# Toxin CcdB and a nanobody: substitutions to predict and explain

The target is Toxin CcdB, with this sequence: MARFDVHRDRDGSLLLDVQTDSLPYLAIRLMVPLFAIEVAPHPLIATLNPVFQFAGGEVAMMTQYAGAVPQKVLGPVLGSLAAEACAIGRALDMLITGI

The starting binder is a nanobody, numbered sequentially along the chain: QVQLVESGGGLVQPRGSLRLSCAASGFTGTPSYESWYRQAPGKEREMVSTIIPRYGVTNYSDSVKGRFTISRDNAKNTVYLHMNSLKPEDTAVYYCNARIYDGYPWGQGTQVTVSS

In silico complex, binder last:
């Protein structure tokens, strides 16, 4: 389990793990849902809601819907968005600090 | 086997109302999202409305905003499209679709005809 892993939840939704790998003891992970672009609310706020390619389609990172998920109930890892770390970091900074 | 069944279509006068239903069976739980699409003769299928039940997020195409409302009854595992102020250009076959854990099922469609 690593930061930037994308998990499938029980309802088929996708969750992006944004929690630092420096806190492995926590039983809870901070997760951000990824919406398929065709169902994401519009307009998207570009810095806050970046769009990525994942699993053959486009997904929007819905940063404002971030939530805590117990590690033991996370579904399987489908892949990683580690290559998008800078955009993910900017989205989180925008939500938390406004910069 | 997962099935989505649309109902509630029919012939209606302009400015009239209809409620479409999409009943789901063959799976447990709530889909990650559900959508209504429509296809008029000779046109491509277009999105009408979506709902993301977990977050209470709804979306509408510009052509139906303010006239149509999507809603869901979780106990019945049924999604609805409440259509008001209907116009002849709303005439189409309406399809429901859902994203579930292991699939992307479509219904067979229900015809809505708004007389001119």
């Amino acid at each position: 389990m690593a930061r930037f892993d994308v998990h499938r939840d029980r309802d088929g939704s996708l969750l992006l793990d944004v929690q630092t790998d420096s806190l492995p003891y926590l039983a809870i992970r901070l997760m951000v849902p990824l919406f398929a672009i065709e169902v994401a609310p519009h307009p998207l706020i570009a810095t806050l809601n970046p769009v990525f390619q994942f699993a053959g389609g486009e997904v929007a990172m819905m940063t404002q819907y971030a939530g805590a998920v117990p590690q033991k109930v996370l579904g399987p890892v489908l892949g990683s968005l580690a290559a998008e770390a800078c955009a993910i970091g900017r989205a989180l900074d925008m939500l938390i600090t406004g910069i | 086997q997962v099935q989505l069944v649309e109902s509630g279509g029919g012939l209606v006068q302009p400015r009239g109302s209809l409620r479409l239903s999409c009943a789901a069976s063959g799976f447990t739980g709530t889909p990650s999202y559900e959508s209504w699409y429509r296809q008029a003769p000779g046109k491509e299928r277009e999105m009408v409305s979506t709902i993301i039940p977990r977050y209470g997020v709804t979306n509408y195409s510009d052509s139906v905003k303010g006239r149509f409302t999507i809603s869901r009854d979780n106990a019945k595992n049924t999604v609805y499209l409440h259509m008001n102020s209907l116009k002849p250009e709303d005439t189409a076959v309406y399809y429901c679709n859902a994203r579930i854990y292991d699939g992307y099922p479509w219904g067979q469609g229900t015809q809505v005809t708004v007389s001119s």

All structures and binding outcomes described here come from computation; none has been measured in a laboratory.

## Y55W/Y101F

Q: The baseline is the starting design. In the binder, Y55 in CDR2 becomes the larger aromatic W, and Y101 in CDR3 loses its hydroxyl to become F. What happens?

A: Predicted affinity rises, and this variant becomes the new baseline. W55 keeps Y55's contacts with the target's P33, F35 and Y65 and adds S13 and L15. F101 gives up a backbone H-bond to R8 and contact with G12, but now touches D9 and P76 as well as R8 and R10. The binder's S32 also gains an H-bond to S13. The broader aromatic surface of W may help, though the two substitutions are not separated.

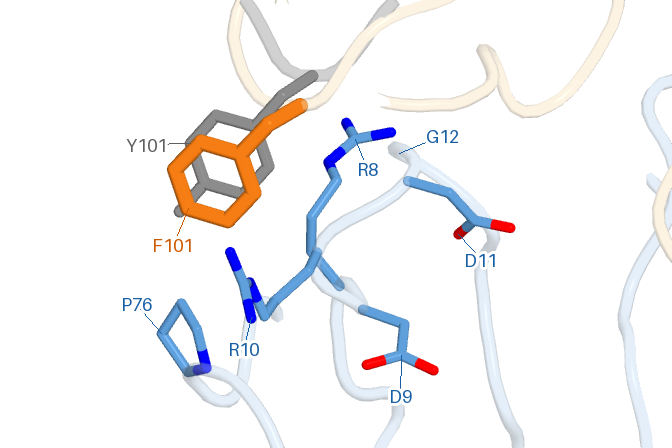
Close-up of Y101F with the target's R8, D9, R10, D11, G12 and P76; the old side chain is gray, the new one orange and the target's residues blue. Throughout, dashed lines are the polar contacts of just the one model drawn; only those that persist from model to model count as bonds in the text.

## I52E/R54K

Q: Two CDR2 residues of the binder change together: the hydrophobic I52 becomes the acidic E, and R54 becomes K, which is also positively charged. How does the variant compare with the baseline?

A: It scores far below the baseline, which stays in place. E52 still lies against the target's F35 and V39, and K54 still forms salt bridges with D9 and D11. Around them, W55 loses S13 and L15, and S32 loses its H-bond to S13. A charged side chain probably suits the hydrophobic F35 and V39 poorly, but this pair cannot show how much each substitution contributes.

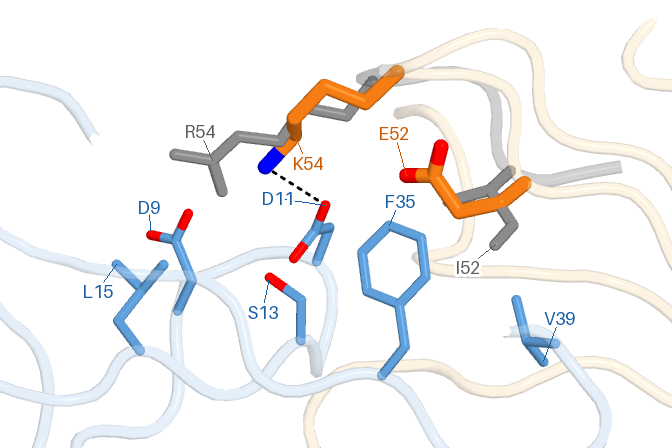
Close-up of R54K and I52E with the target's D9, D11, S13, L15, F35 and V39.

## S35V

Q: S35, in the binder's CDR1, is small and polar. What follows when it becomes the hydrophobic V?

A: Computed binding goes down, so the baseline is kept. The residue itself has only marginal contact with the target's V39, before and after. The losses lie elsewhere: S32 no longer H-bonds to S13, and F101 no longer touches D9 or R10. Y33 and V57 pick up contacts with A36 and F35, evidently without compensating. Losing serine's polarity may be what disturbs the neighbours, but that is an inference.

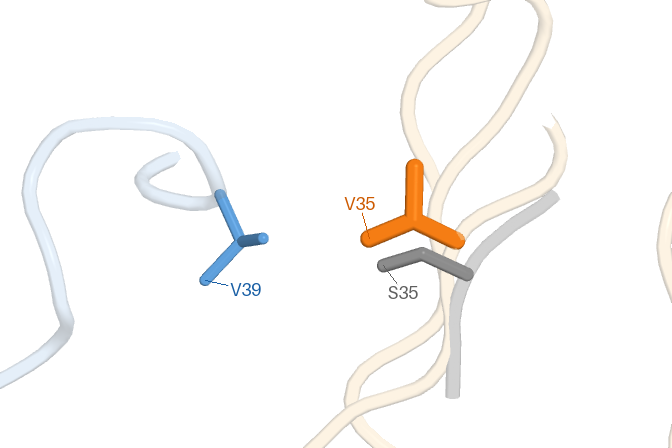
Close-up of S35V with the target's V39.

## I52V/F101Y

Q: In CDR2 of the binder, I52 is trimmed to V, a slightly smaller hydrophobic residue. In CDR3, F101 regains a hydroxyl as Y. Does the prediction move?

A: Hardly at all: the pair is predicted to be harmless, and the baseline carries on unchanged. V52 keeps I52's contacts with the target's F35 and V39. Y101 recovers the backbone H-bond to R8 but gives up D9 and P76. The binder's S32 loses its H-bond to S13, while Y33 gains one to E38. Both substitutions are conservative, which fits the flat result, although opposing effects could also cancel.

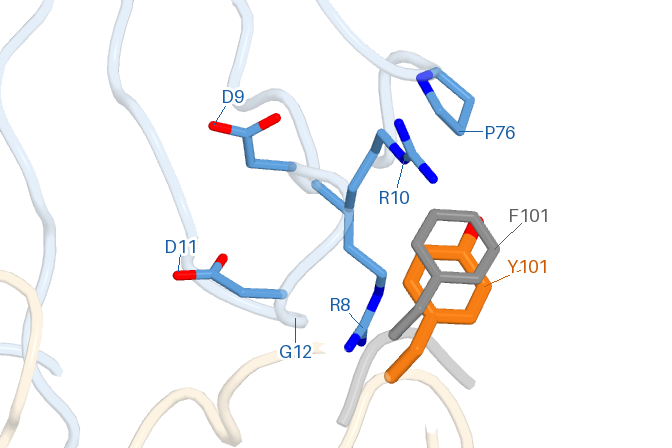
Close-up of F101Y with the target's R8, D9, R10, D11, G12 and P76.

## P31I/W55F

Q: P31 in the binder's CDR1 becomes I, and W55 in CDR2 becomes F, a smaller aromatic. What is the outcome?

A: There is a large predicted loss, and the baseline stands. F55 still rests against the target's P33, F35 and Y65 but no longer reaches S13 or L15. Residue 31 makes only slight contact with D11 either way. The smaller ring, with less surface to offer, is a plausible part of the loss; the share due to P31I is unknown.

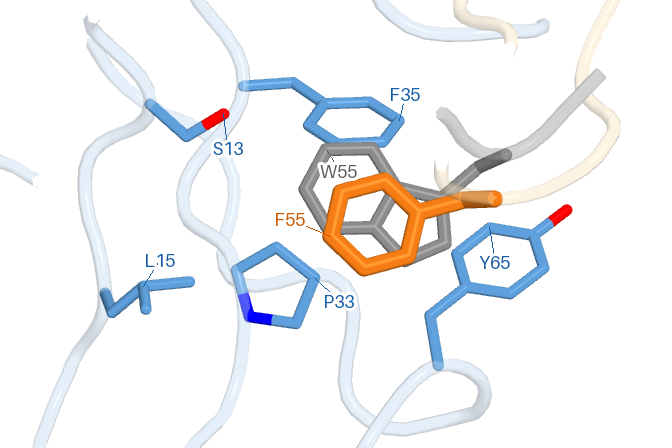
Close-up of W55F with the target's S13, L15, P33, F35 and Y65.

## R54K

Q: Here R54, in the binder's CDR2, becomes K with no other substitution. Is one positive charge as good as another?

A: Not according to the model: the substitution alone is predicted to be very harmful, and the baseline is retained. K54 keeps the salt bridges with the target's D9 and D11, so charge pairing alone does not account for the fall. W55 loses S13 and L15, and S32 loses its H-bond to S13, just as in the I52E/R54K variant. Arginine's larger charged group may support this region better than lysine's.

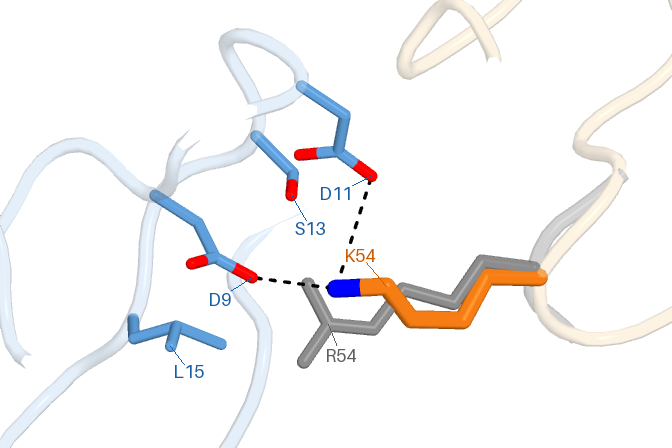
Close-up of R54K with the target's D9, D11, S13 and L15.

## N59D/R99E

Q: Two binder residues become acidic: N59 in CDR2 turns into D, and R99 in CDR3 turns into E, reversing its charge. Where does this leave predicted affinity?

A: Far lower, so the baseline does not change. In the baseline, the side chain of N59 H-bonds to the backbone of the target's V39 and touches P41, while R99 sits near R8, a residue of like charge. For the variant, the model finds no binding arrangement it trusts, so its new contacts cannot be read. Swapping N59's neutral amide for a negative charge may hurt, but the pair leaves the blame undivided.

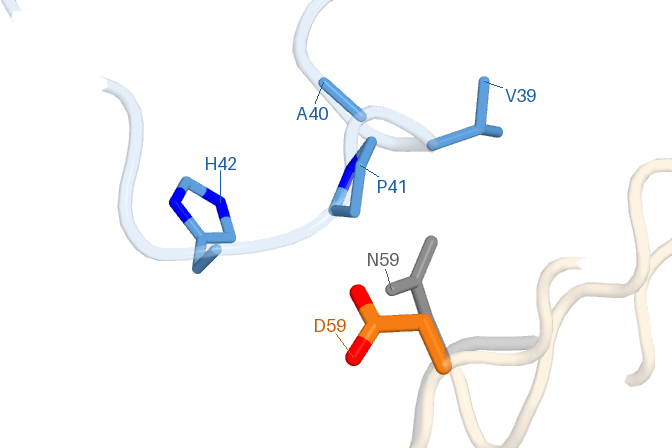
Close-up of N59D, laid onto the earlier design's pose, with the target's V39, A40, P41 and H42.

## T30K/R54P

Q: T30 in the binder's CDR1 gains a positive charge as K, while R54 in CDR2 loses its own as P. How does the variant fare?

A: Computed binding drops steeply, and the baseline remains as it was. R54 had paired with the target's D9 and D11, whereas T30 only grazed D11. Again the model offers no dependable pose for the variant. Uncharged proline cannot form R54's salt bridges, which probably matters, but the effect of T30K is not isolated.

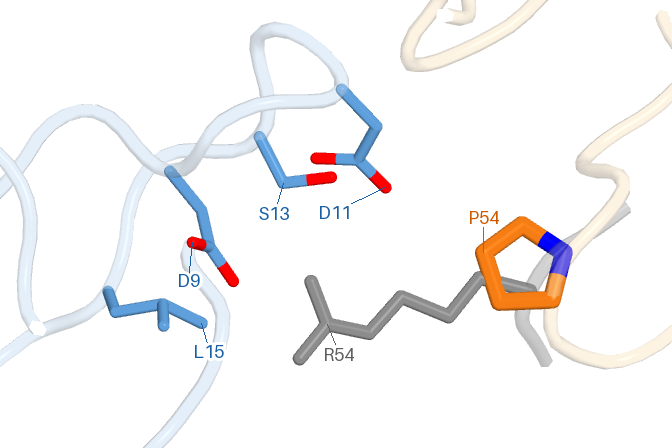
Close-up of R54P, laid onto the earlier design's pose, with the target's D9, D11, S13 and L15.

## V57I

Q: V57, in the binder's CDR2, becomes I, a slightly larger hydrophobic residue. Does the extra bulk count?

A: It makes no real difference to predicted affinity, so the baseline stays. I57 keeps V57's contacts with the target's P41 and Y65 and adds F35. The two side chains are chemically alike, which may be why the added contact brings no visible benefit.

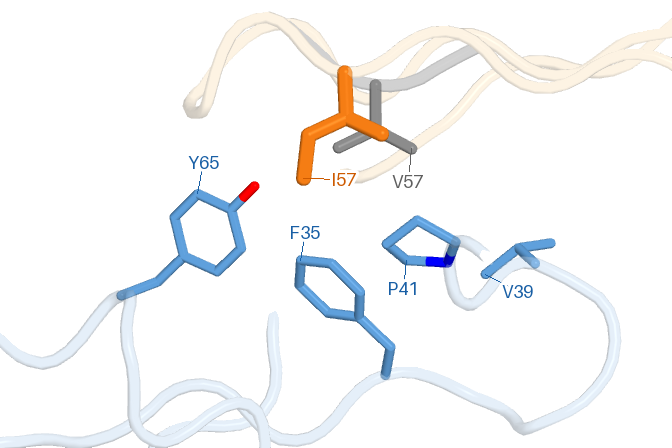
Close-up of V57I with the target's F35, V39, P41 and Y65.

## S32A

Q: S32, in the binder's CDR1, becomes A, which removes its hydroxyl. What does the model say?

A: The substitution is predicted to be helpful, and the variant becomes the new baseline. A32 keeps the backbone-to-backbone H-bond with the target's D11 and the contacts with G12 and S13, and it now lies against D11 too. The H-bond to S13 disappears. Serine's polar group seems unnecessary here, and a small nonpolar side chain appears to suit the spot.

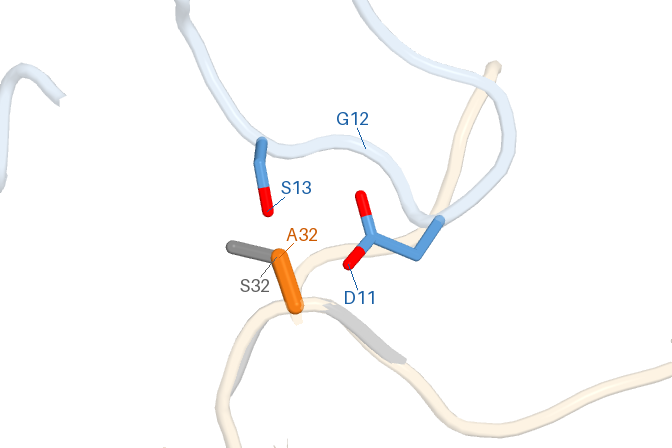
Close-up of S32A with the target's D11, G12 and S13.

## T50M

Q: T50, in the binder's CDR2, is replaced by M, which is longer and less polar. What is the effect?

A: Computed binding goes down, and the baseline holds. Residue 50 touches the target's V39 before and after, and N59 even gains an H-bond to the backbone of A40. The contacts therefore do not explain the loss; the greater size of methionine is one possible cause.

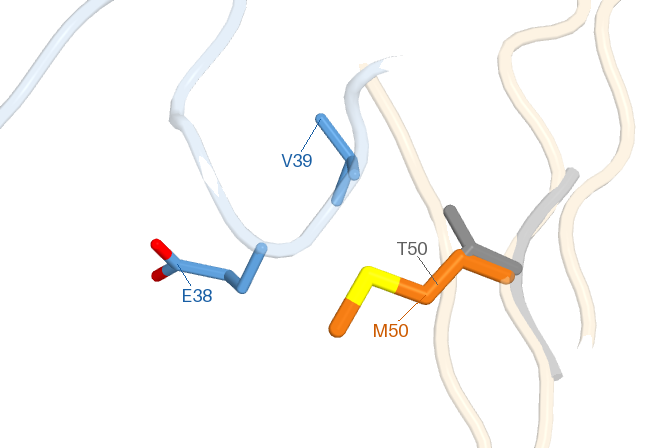
Close-up of T50M with the target's E38 and V39.

## R99S

Q: R99, in the binder's CDR3, becomes the small, neutral S. What does removing the charge do?

A: The variant scores below the baseline, which is kept. R99 had touched the target's G12 and sat close to R8, a residue of like charge. S99 leaves both and only brushes D11. Relieving the repulsion from R8 might have been expected to help, yet it does not; the lost contact with G12 may be part of the reason.

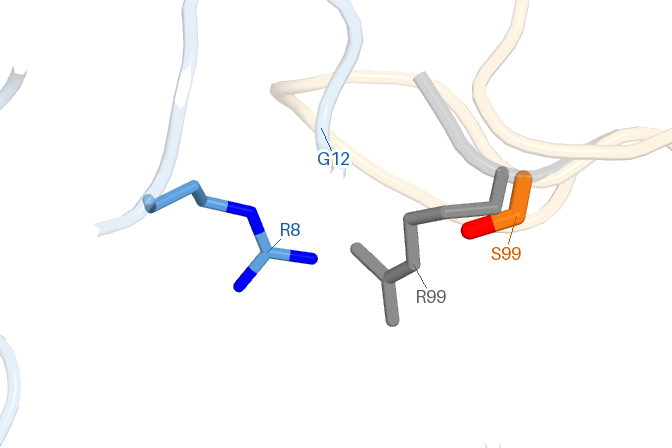
Close-up of R99S with the target's R8 and G12.

## V57P/F101Y

Q: V57 in the binder's CDR2 becomes P, and F101 in CDR3 becomes Y. What does the pair do?

A: It brings a predicted loss, so the baseline is unchanged. P57 keeps the target's P41 and Y65 and adds F35, while Y101 keeps R8, D9 and R10 but loses P76. The side chain of N59 shifts its H-bond from the backbone of V39 to that of A40. These modest changes do not clearly explain the result, and neither substitution can be singled out.

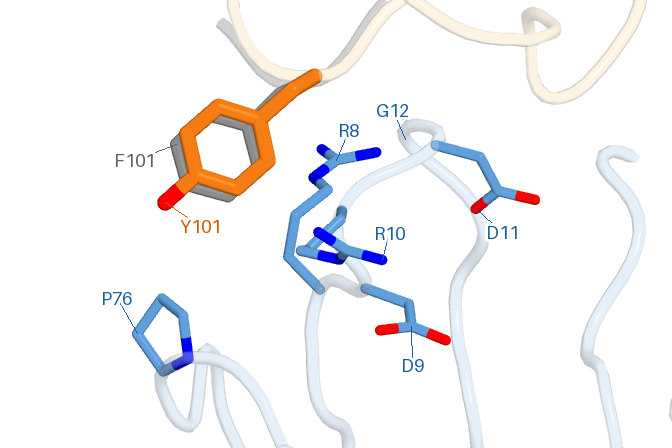
Close-up of F101Y, made alongside V57P, with the target's R8, D9, R10, D11, G12 and P76.

## N59E

Q: N59, in the binder's CDR2, becomes E, exchanging a neutral amide for a longer, acidic side chain. Can it stand in?

A: Predicted affinity falls, and the baseline stays put. E59 still rests against the target's P41 but loses the H-bond to the backbone of V39. A32 also loses its side-chain contact with D11. The negatively charged acid seems a poor substitute for the amide at this position.

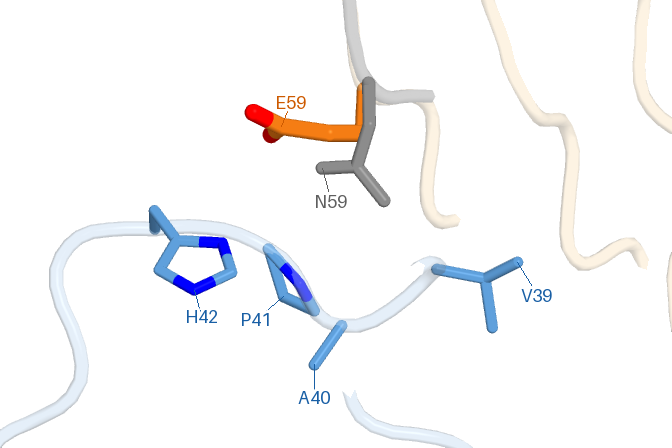
Close-up of N59E with the target's V39, A40, P41 and H42.

## P31L/F101P

Q: P31 in the binder's CDR1 becomes L, and F101 in CDR3 becomes P, which has no aromatic ring. How does this variant compare?

A: It falls below the baseline in the prediction and is not carried forward. P101 loses the target's R8, D9 and P76, keeps R10 and picks up D11 and G12. L31, like P31, makes only slight contact with D11. Losing the aromatic surface at 101 may contribute, but P31L changes at the same time.

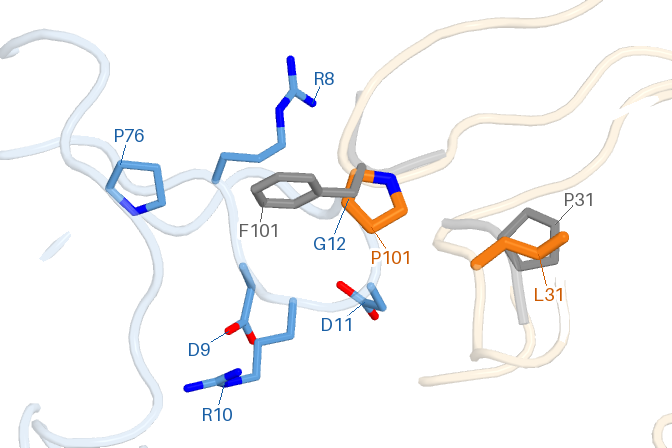
Close-up of F101P and P31L with the target's R8, D9, R10, D11, G12 and P76.

## S35A/F101Y

Q: S35 in the binder's CDR1 becomes A, and F101 in CDR3 becomes Y. What is predicted?

A: A large loss, which leaves the baseline in place. A35 no longer has a lasting contact with the target, where S35 had a marginal one with V39. Y101 keeps R8, D9 and R10 but not P76. F101Y was harmless beside I52V on an earlier baseline, so S35A is a suspect, though not an isolated one. As with S35V, serine's polarity is lost.

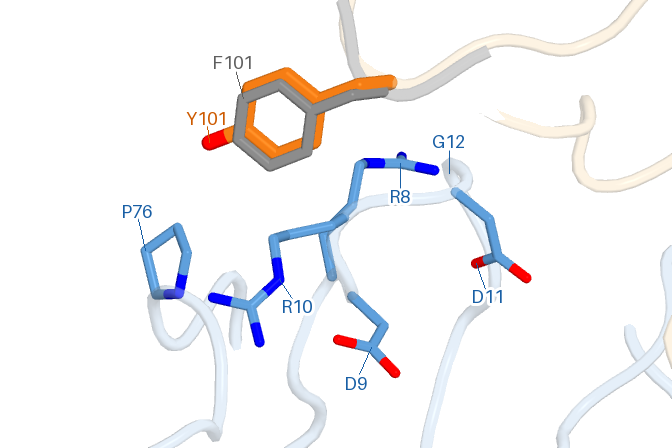
Close-up of F101Y, made alongside S35A, with the target's R8, D9, R10, D11, G12 and P76.

## R99L

Q: R99, in the binder's CDR3, now becomes L, which is bulky and hydrophobic. Does keeping the bulk without the charge work?

A: The substitution is predicted to be harmful, and the baseline remains. L99 keeps the contact with the target's G12 and is free of the like charge on R8. Elsewhere, I52 loses V39, while N59 gains an H-bond to the backbone of A40. Since neutral S and L both score lower, arginine's positive charge may have some value here, though the contacts do not show how.

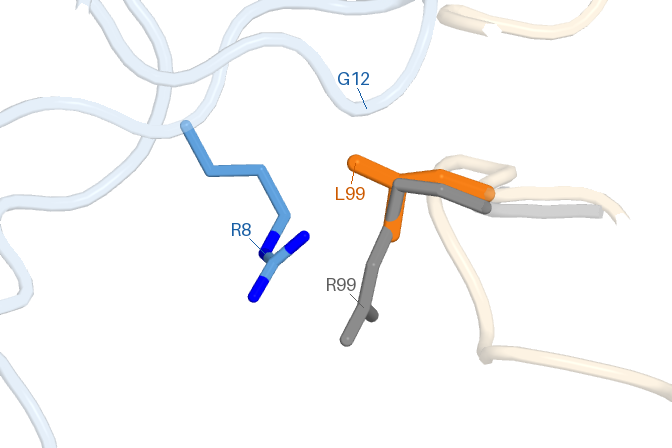
Close-up of R99L with the target's R8 and G12.

## I52F

Q: I52, in the binder's CDR2, becomes the aromatic F. What does a ring do at this position?

A: Computed binding goes up, and this variant is the new baseline. F52 touches the same two target residues as I52 did, F35 and V39. N59 adds an H-bond to the backbone of A40, while A32 loses its side-chain contact with D11. A larger, aromatic surface probably suits this hydrophobic patch.

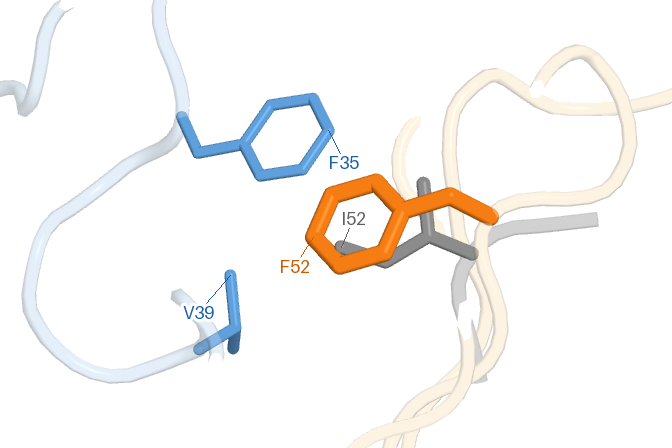
Close-up of I52F with the target's F35 and V39.

## I100P

Q: I100, in the binder's CDR3, becomes P, a residue with a more rigid backbone. What follows?

A: Predicted affinity falls sharply, and the baseline is kept. I100 itself only skims the target's D11 and G12, and P100 only skims R8. Its neighbours change more: F101 loses R8 and R10, and W55 loses L15. Proline's rigidity may reshape the loop that positions F101.

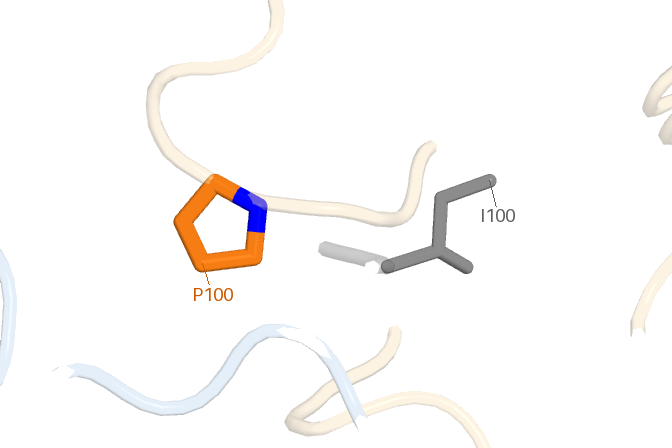
Close-up of I100P, with the old binder laid onto the new pose; no target residue is close enough to be drawn.

## The overall best design

The best design carries Y55W, Y101F, S32A and I52F, and it scores far above the starting design in the predictions: QVQLVESGGGLVQPRGSLRLSCAASGFTGTPAYESWYRQAPGKEREMVSTIFPRWGVTNYSDSVKGRFTISRDNAKNTVYLHMNSLKPEDTAVYYCNARIFDGYPWGQGTQVTVSS

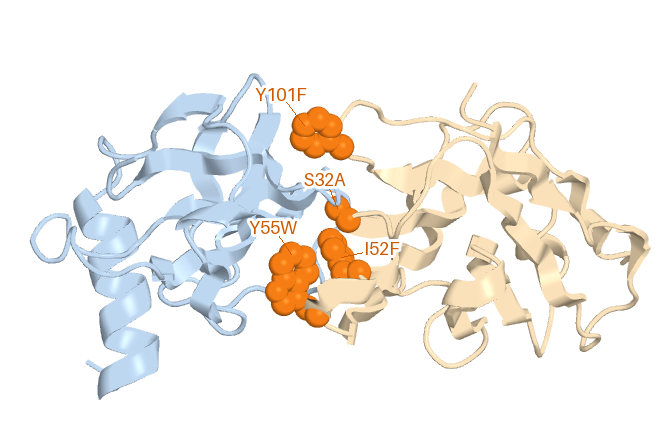
The whole complex, with the target in pale blue, the binder in pale orange and the side chains that differ from the start as orange spheres.

## What this target wants from a binder

The predictions favor a hydrophobic, largely aromatic CDR2 against the target's P33, F35, V39 and Y65. At position 55, W is the preferred choice; Y and F reach fewer target residues, though both comparisons involve paired substitutions. At 52, F is favored over I, V appears tolerable, and the acidic E is best avoided. At 57, V and I look interchangeable, while P is doubtful.

Beside this patch, the acidic D9 and D11 call for a positive charge, and the predictions favor R at 54 specifically: K alone is costly even with its salt bridges intact. At 59, the neutral amide of N, which H-bonds to the backbone of V39 and A40, is preferred over an acid.

In CDR1, a small nonpolar A at 32 is favored, with the backbone H-bond to D11 preserved. S at 35 is best left alone, as is T at 50 in CDR2, even though neither makes extensive contact.

In CDR3, the predictions favor an aromatic residue at 101, against R8, R10 and P76; F and Y are not cleanly separated. R at 99 is better kept despite its closeness to R8, and P at 100 is best avoided. Positions 30 and 31 were changed only alongside other residues, so their own preferences remain open.